Client: An isoleucine on one strand of my target, a bacterial single-stranded DNA-binding protein, sits among hydrophobic side chains from a nanobody.

The target sequence is: MINQVILVGRLTKSPELKITPGGTSVVNVTVAVNRQFKNQKGEIEADFVQCTLWEKTAENTAQYCQKGSLIGITGRIQTRNYESQEGKRVYVTEVMADSVRFLEPKRDISSQKEAAKV

The starting nanobody is: DVQLVESGGGLVQPGGSLRLSCAASGFTSGIIINGWFRQAPGKEREFIGAILIKDGKVWYAYSEKGRFTISRDNSKNTLYLQMNSLRPEDTAVYYCAAKSLYDDTDRIIYYWGQGTLVTVSS

Computed backbone of the complex, before any changes:
């Protein structure tokens, strides 16, 4: 079956690295993807896409990215649901990332690394 | 050389406590994640918990909530595991693990200690 997402956009907040009970690194981010057209006020609106990154991709994104970073994601759509504190069934559609590319100048990203280039 | 050296294992009675230490040395790029795993005889290695060095936040496996506490002394580069209310099923080799950057891009290197044996026996 075919399930593929490709998007380019900017992070709405700095990534926060988390670790699951199984020991897997995970990052949840929202990517703002500009639309290709202006609205009636001449403004370009964005779509806000929830994405989940795993393991090495999550770790690298948390290390090298911040709010506003430009990234490219390839992945797939996944759905889930849960019961809220009020007992309401909440449904979530998100992108499960297979790969991430950092699309800003490497010099800016490299100068922020703690690890010195050897 | 990069090293993770566990210590503090031994024989303890059920209900007892132990504190394990993991001294880290040789990490030029710094540690990103430092954690504990264990492996009982005949079983796969299982996650106990880990600390994120950047913010000090600790994440635990479901099964170990409430009995085990992870902390780290960043000035000594030493990770700790305080184990309370020990049970015979906690008998295992306990491993320290670390994830660190090695090169200038996205290469994450995983490092493991040699382990320290904890035996809980009545």
């Amino acid at each position: 079956m075919i399930n593929q997402v490709i998007l380019v956009g900017r992070l709405t907040k700095s990534p926060e690295l988390k670790i699951t009970p199984g020991g897997t690194s995970v990052v949840n981010v929202t990517v703002a993807v500009n639309r290709q057209f202006k609205n009636q006020k001449g403004e370009i609106e964005a779509d806000f896409v929830q994405c989940t990154l795993w393991e090495k991709t999550a770790e690298n994104t948390a290390q090298y990215c911040q709010k506003g970073s430009l990234i490219g994601i390839t992945g797939r759509i996944q759905t889930r649901n849960y019961e809220s504190q009020e007992g309401k069934r909440v449904y979530v559609t998100e992108v499960m990332a297979d790969s991430v590319r950092f699309l800003e100048p490497k010099r800016d990203i490299s100068s922020q690394k703690e690890a010195a280039k050897v | 050389d990069v090293q993770l050296v566990e210590s503090g294992g031994g024989l303890v009675q059920p209900g007892g406590s132990l504190r394990l230490s993991c001294a880290a040395s040789g990490f030029t790029s710094g540690i990103i994640i430092n954690g504990w795993f264990r492996q009982a005889p005949g079983k796969e290695r299982e996650f106990i918990g880990a600390i994120l060095i950047k913010d000090g936040k600790v994440w635990y496996a479901y099964s170990e909530k409430g009995r085990f506490t992870i902390s780290r002394d960043n000035s000594k580069n030493t990770l700790y595991l305080q184990m309370n209310s020990l049970r015979p099923e906690d008998t295992a080799v306990y491993y320290c693990a670390a994830k660190s950057l090695y090169d200038d891009t996205d290469r994450i290197i995983y490092y493991w200690g040699q382990g320290t044996l904890v035996t809980v026996s009545s």

How do they meet?

Consultant: Every structure and binding effect here is a prediction, and none of these binders has been made or assayed. Numbering runs sequentially along each chain, with no antibody scheme.

That isoleucine is target I19. Binder I33 in CDR1 and L52 in CDR2 rest against it and target L17, while binder W59 covers target K18 and I19. From the binder's framework, F47 lies over target I19, P21, G22 and G23, and Y62 meets target P21. CDR3 faces a helix: binder K99 forms a salt bridge with target E59, L101 leans on target Q63, and T105 makes a backbone hydrogen bond to target Y64. Each mutant is compared with the best design so far, the parent.

Client: What do D104S and D106N do together in CDR3?

Consultant: The pair is predicted to be neutral. Binder position 104 has no lasting contact either way. D106 only grazes target N60 and Y64, whereas the asparagine lies against Y64 and hydrogen-bonds to it. That brings no net gain, so the parent stays.

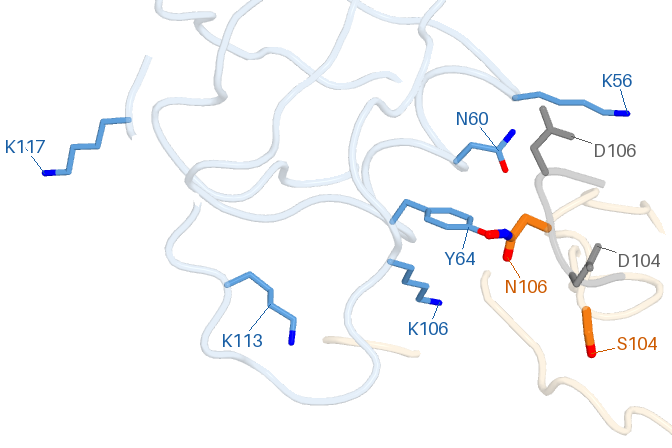
Binder changes D104S and D106N, old side chains in gray and new in orange, with target K56, N60, Y64, K106, K113 and K117 in blue. Dashes in these pictures mark polar contacts in a single prediction; the description keeps to bonds found in a majority of the models.

Client: And T105M, between those positions?

Consultant: This too is predicted to be neutral, and is not kept. Threonine has its backbone hydrogen bond to target Y64, but methionine cannot be placed reliably, so the fate of that bond is unclear.

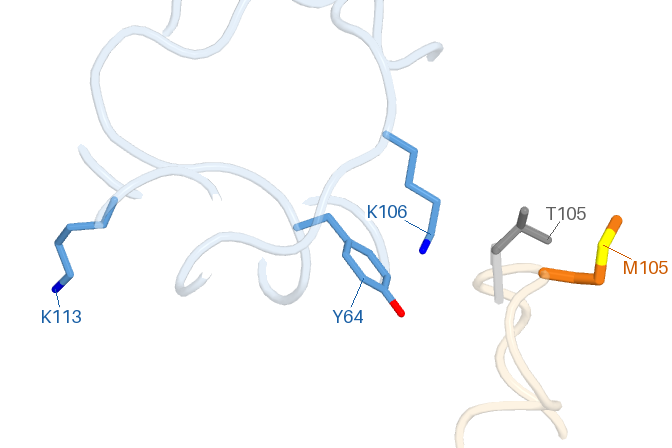
Binder change T105M, with target Y64, K106 and K113.

Client: What about D103Y in the same loop?

Consultant: The prediction is neutral, leaving the parent as it is. Neither aspartate nor tyrosine holds on to the target. Binder I33 loses its contact with target L17, at no apparent net cost.

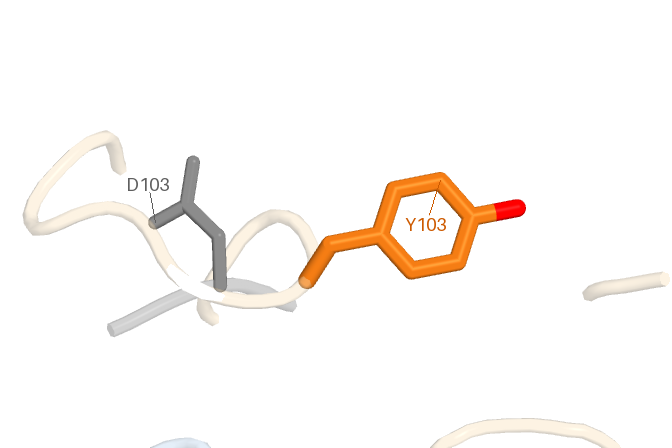
Binder change D103Y, with no target residue near enough to draw.

Client: How does I108L, further along CDR3, fare?

Consultant: It is predicted to be deleterious, so isoleucine stays. I108 only brushes target E59 and N60, and leucine's placement is uncertain. Moving the side chain's branch point might disturb the loop, but the contacts do not explain the loss.

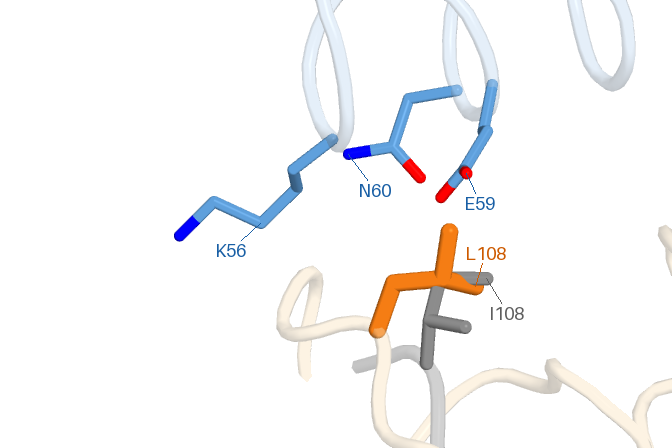
Binder change I108L, with target K56, E59 and N60.

Client: Suppose T105D accompanies D106N.

Consultant: That mutant is predicted to be neutral and is set aside. Binder position 105 trades its backbone bond to target Y64 for a glancing contact with target K106. Binder N106 gains a backbone hydrogen bond to target N60, packing against target Y64 and a hydrogen bond to target K106. Extra polar contacts need not help, perhaps because they replace bonds to water.

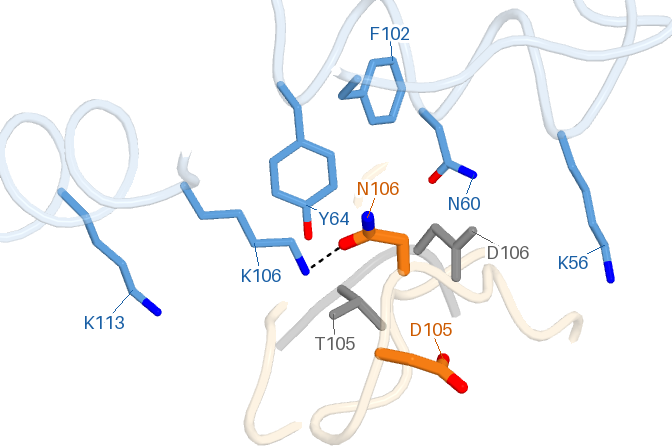
Binder changes T105D and D106N, with target K56, N60, Y64, F102, K106 and K113.

Client: What happens with L52V in CDR2?

Consultant: It is predicted to be strongly beneficial, and this mutant becomes the parent. Valine touches target L17 and I19, just as leucine does. Elsewhere, binder I32 now meets target Q63, and binder D55 comes near the similarly charged target E16. Plausibly the shorter, beta-branched side chain preserves the hydrophobic contact while letting the neighboring loops settle closer.

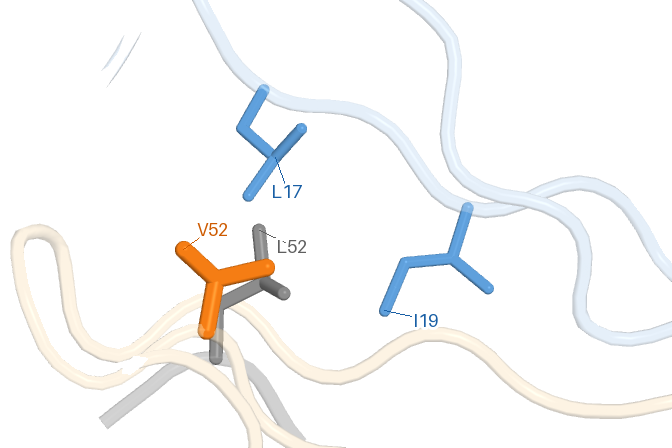
Binder change L52V, with target L17 and I19.

Client: And W59Q, also in CDR2?

Consultant: A strongly deleterious effect is predicted, so tryptophan remains. Its ring lies across target K18 and I19, while glutamine contacts target I19, T20 and P21. A small polar amide probably cannot replace a broad aromatic face against isoleucine and the hydrocarbon stem of lysine.

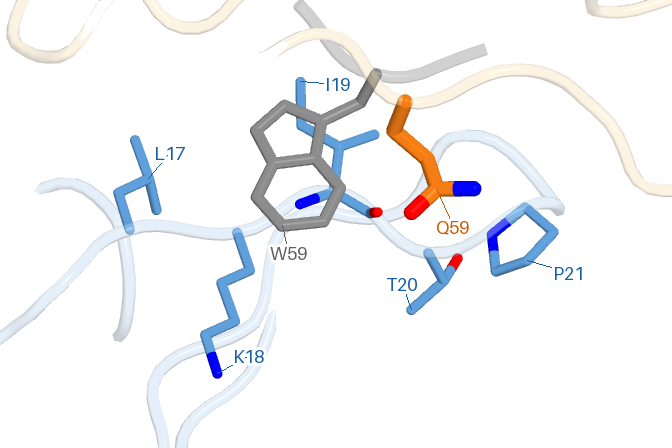
Binder change W59Q, with target L17, K18, I19, T20 and P21.

Client: What if D103Y is combined with Y110R in CDR3?

Consultant: Together they are predicted to be beneficial, and both enter the parent. Neither position has a stable target contact before or after, so the contacts offer no explanation. D103Y alone is neutral in an earlier parent, but Y110R never appears alone, and the credit stays with the pair.

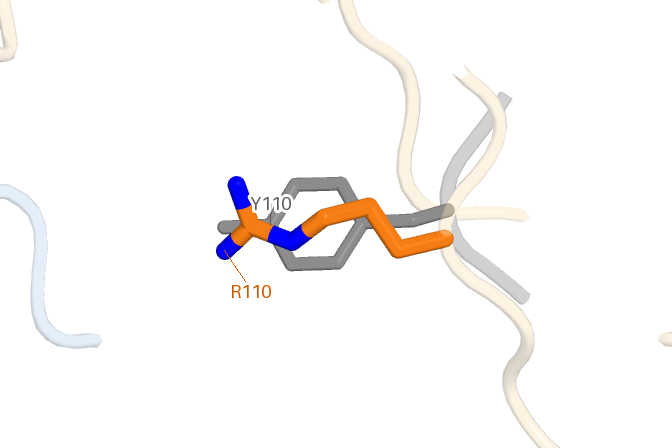
Binder change Y110R, with no target residue near enough to draw.

Client: What does V52L do in this parent?

Consultant: Restoring leucine is predicted to be strongly deleterious, and valine is retained. Both reach target L17 and I19, but with leucine, binder K54 loses a hydrogen bond to the backbone of target A62, and binder K57 loses a salt bridge with target E16. Both directions of the swap suggest that extra bulk here keeps nearby residues from their partners.

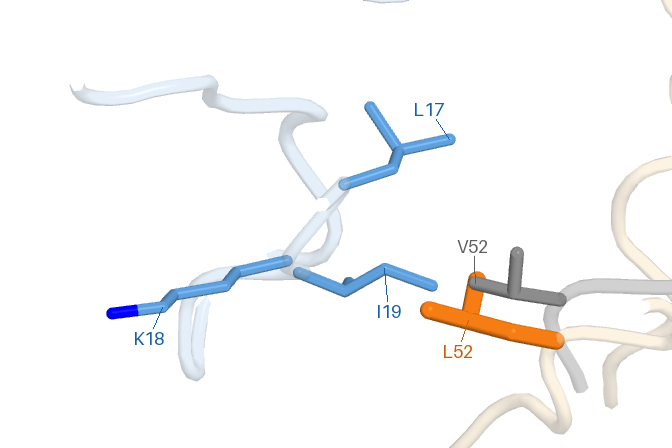
Binder change V52L, with target L17, K18 and I19.

Client: How about D55L, nearby in CDR2?

Consultant: The change is predicted to be deleterious and is dropped. Aspartate sits near the negative charge of target E16, and leucine rests against that glutamate instead. Removing a repulsion looks attractive, so the contacts do not account for this. Aspartate may support the loop's turn or suit a wet position better.

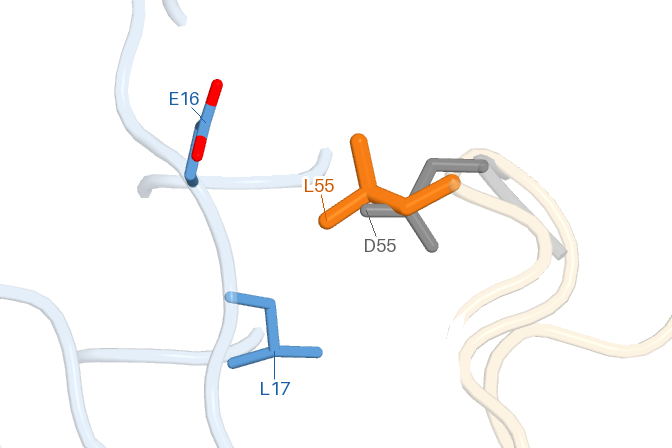
Binder change D55L, with target E16 and L17.

Client: And I32N in CDR1?

Consultant: This one is predicted to be strongly deleterious, so I32 stays. In this parent it lightly touches target L17 and Q63. Asparagine skims target E59 and Q63, and binder I108 loses its packing against target N60. A hydrophobic residue here may help organize the loops more than its faint contacts suggest.

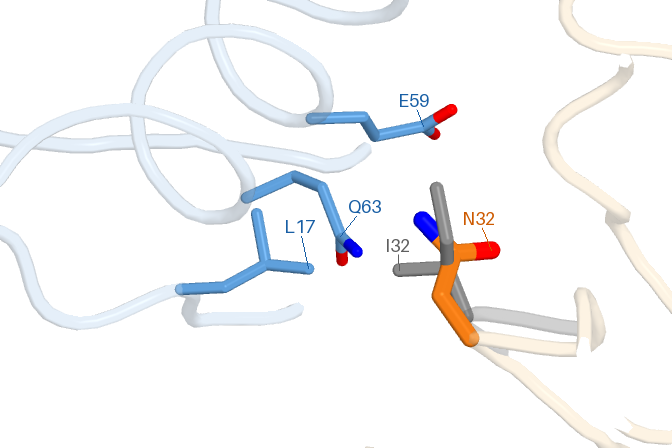
Binder change I32N, with target L17, E59 and Q63.

Client: What comes of D106P with I108G in CDR3?

Consultant: The predicted effect is neutral, and neither is adopted. In the parent, D106 has a backbone hydrogen bond to target N60 and lies against target Y64; proline, which lacks a backbone NH, keeps neither. I108 rests on target E59 and N60, whereas glycine scarcely reaches target K56. Binder I32 gains contact with target E59, which may offset those losses.

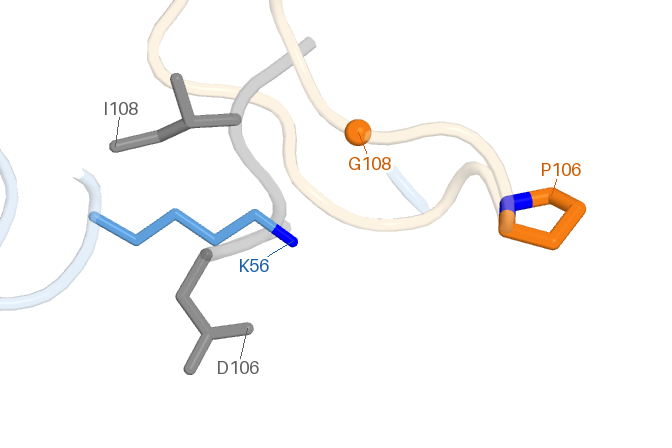
Binder changes D106P and I108G, with target K56 and the old binder overlaid on the new pose.

Client: What about K99L, near the start of CDR3?

Consultant: It is predicted to be strongly deleterious, and lysine is kept. K99 lies against target E59 and forms salt bridges with both it and target E55. Leucine has no dependable modelled position, but it cannot pair with those acids, which is the likely cost.

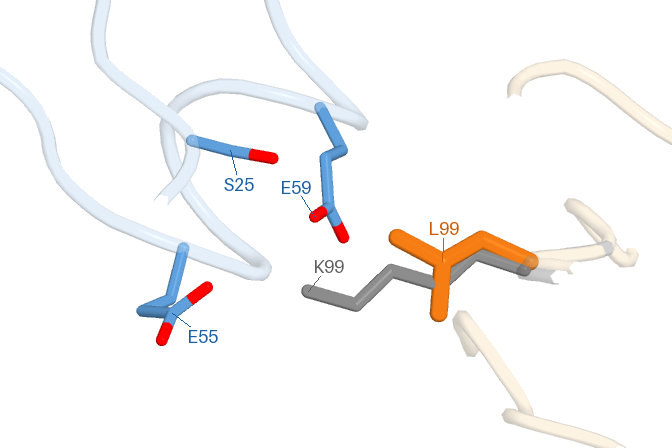
Binder change K99L overlaid on the parent's pose, with target S25, E55 and E59.

Client: How does D106G compare with the parent?

Consultant: Glycine is predicted to be beneficial and is carried forward. It keeps the backbone hydrogen bond to target N60 but gives up aspartate's contact with target Y64. Binder Y103 now settles against Y64 and makes a backbone hydrogen bond to it, while binder I108 leaves target N60. Glycine's flexibility may let the loop rearrange in a way that asparagine and proline do not.

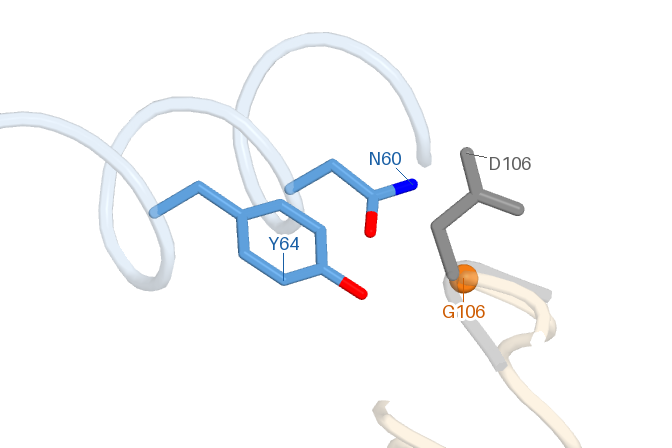
Binder change D106G, with target N60 and Y64.

Client: And K57R in CDR2 with L101R in CDR3?

Consultant: The combination is predicted to be strongly deleterious, so the parent stands. K57 pairs with target E16 and L101 sits against target Q63, while neither arginine can be positioned with confidence. Their bulky charged ends may fit poorly, but either change could be responsible.

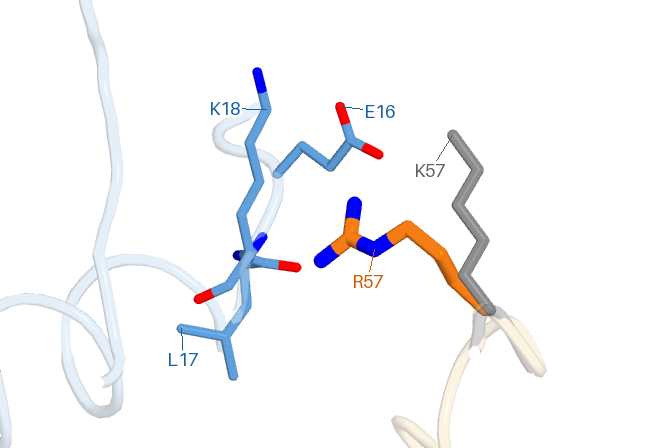
Binder change K57R overlaid on the parent's pose, with target E16, L17 and K18.

Client: What of K54I with W59L in CDR2?

Consultant: That pair is also predicted to be strongly deleterious and is not kept. K54 hydrogen-bonds to the backbone of target A62, and W59 covers target K18 and I19. Where the replacements sit is uncertain. Isoleucine has no side-chain hydrogen-bond donor and leucine offers less surface than tryptophan, though their effects cannot be separated.

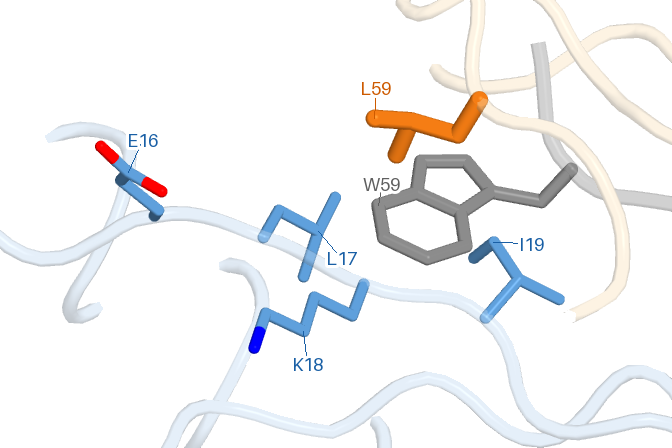
Binder change W59L, with target E16, L17, K18 and I19.

Client: Which design ranks highest overall?

Consultant: The one carrying L52V, D103Y, D106G and Y110R. Relative to the start, the set is predicted to be strongly beneficial, and the interface is modelled with confidence.

Its sequence is: DVQLVESGGGLVQPGGSLRLSCAASGFTSGIIINGWFRQAPGKEREFIGAIVIKDGKVWYAYSEKGRFTISRDNSKNTLYLQMNSLRPEDTAVYYCAAKSLYYDTGRIIRYWGQGTLVTVSS

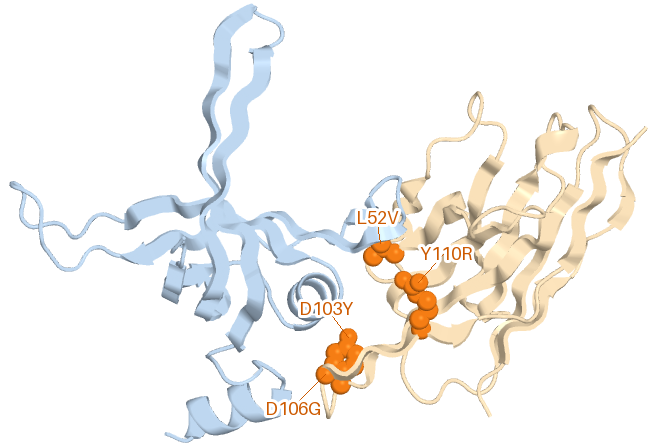
The whole final complex, target in pale blue and binder in pale orange, with side chains that differ from the start as orange spheres.

Client: So what does this target want from a binder?

Consultant: The predictions favor hydrophobic cover around target L17 and I19: compact valine at binder position 52 and broad tryptophan at 59, alongside binder I33, F47 and Y62, which no mutant probes. They favor a positive side chain at binder 99 facing target E59, and isoleucine at binder 32 against the same helix. Binder K54, K57 and L101, which meet target A62, E16 and Q63 respectively, look worth keeping, though the evidence comes from paired changes. In CDR3, glycine is favored at 106, with binder Y103 against target Y64; Y103 and R110 are supported only as a pair.

The predictions argue against leucine at binder 52, 55, 99 or 108, asparagine at 32 and glutamine at 59. Changes that add hydrogen bonds around binder 104 to 106 bring no predicted gain.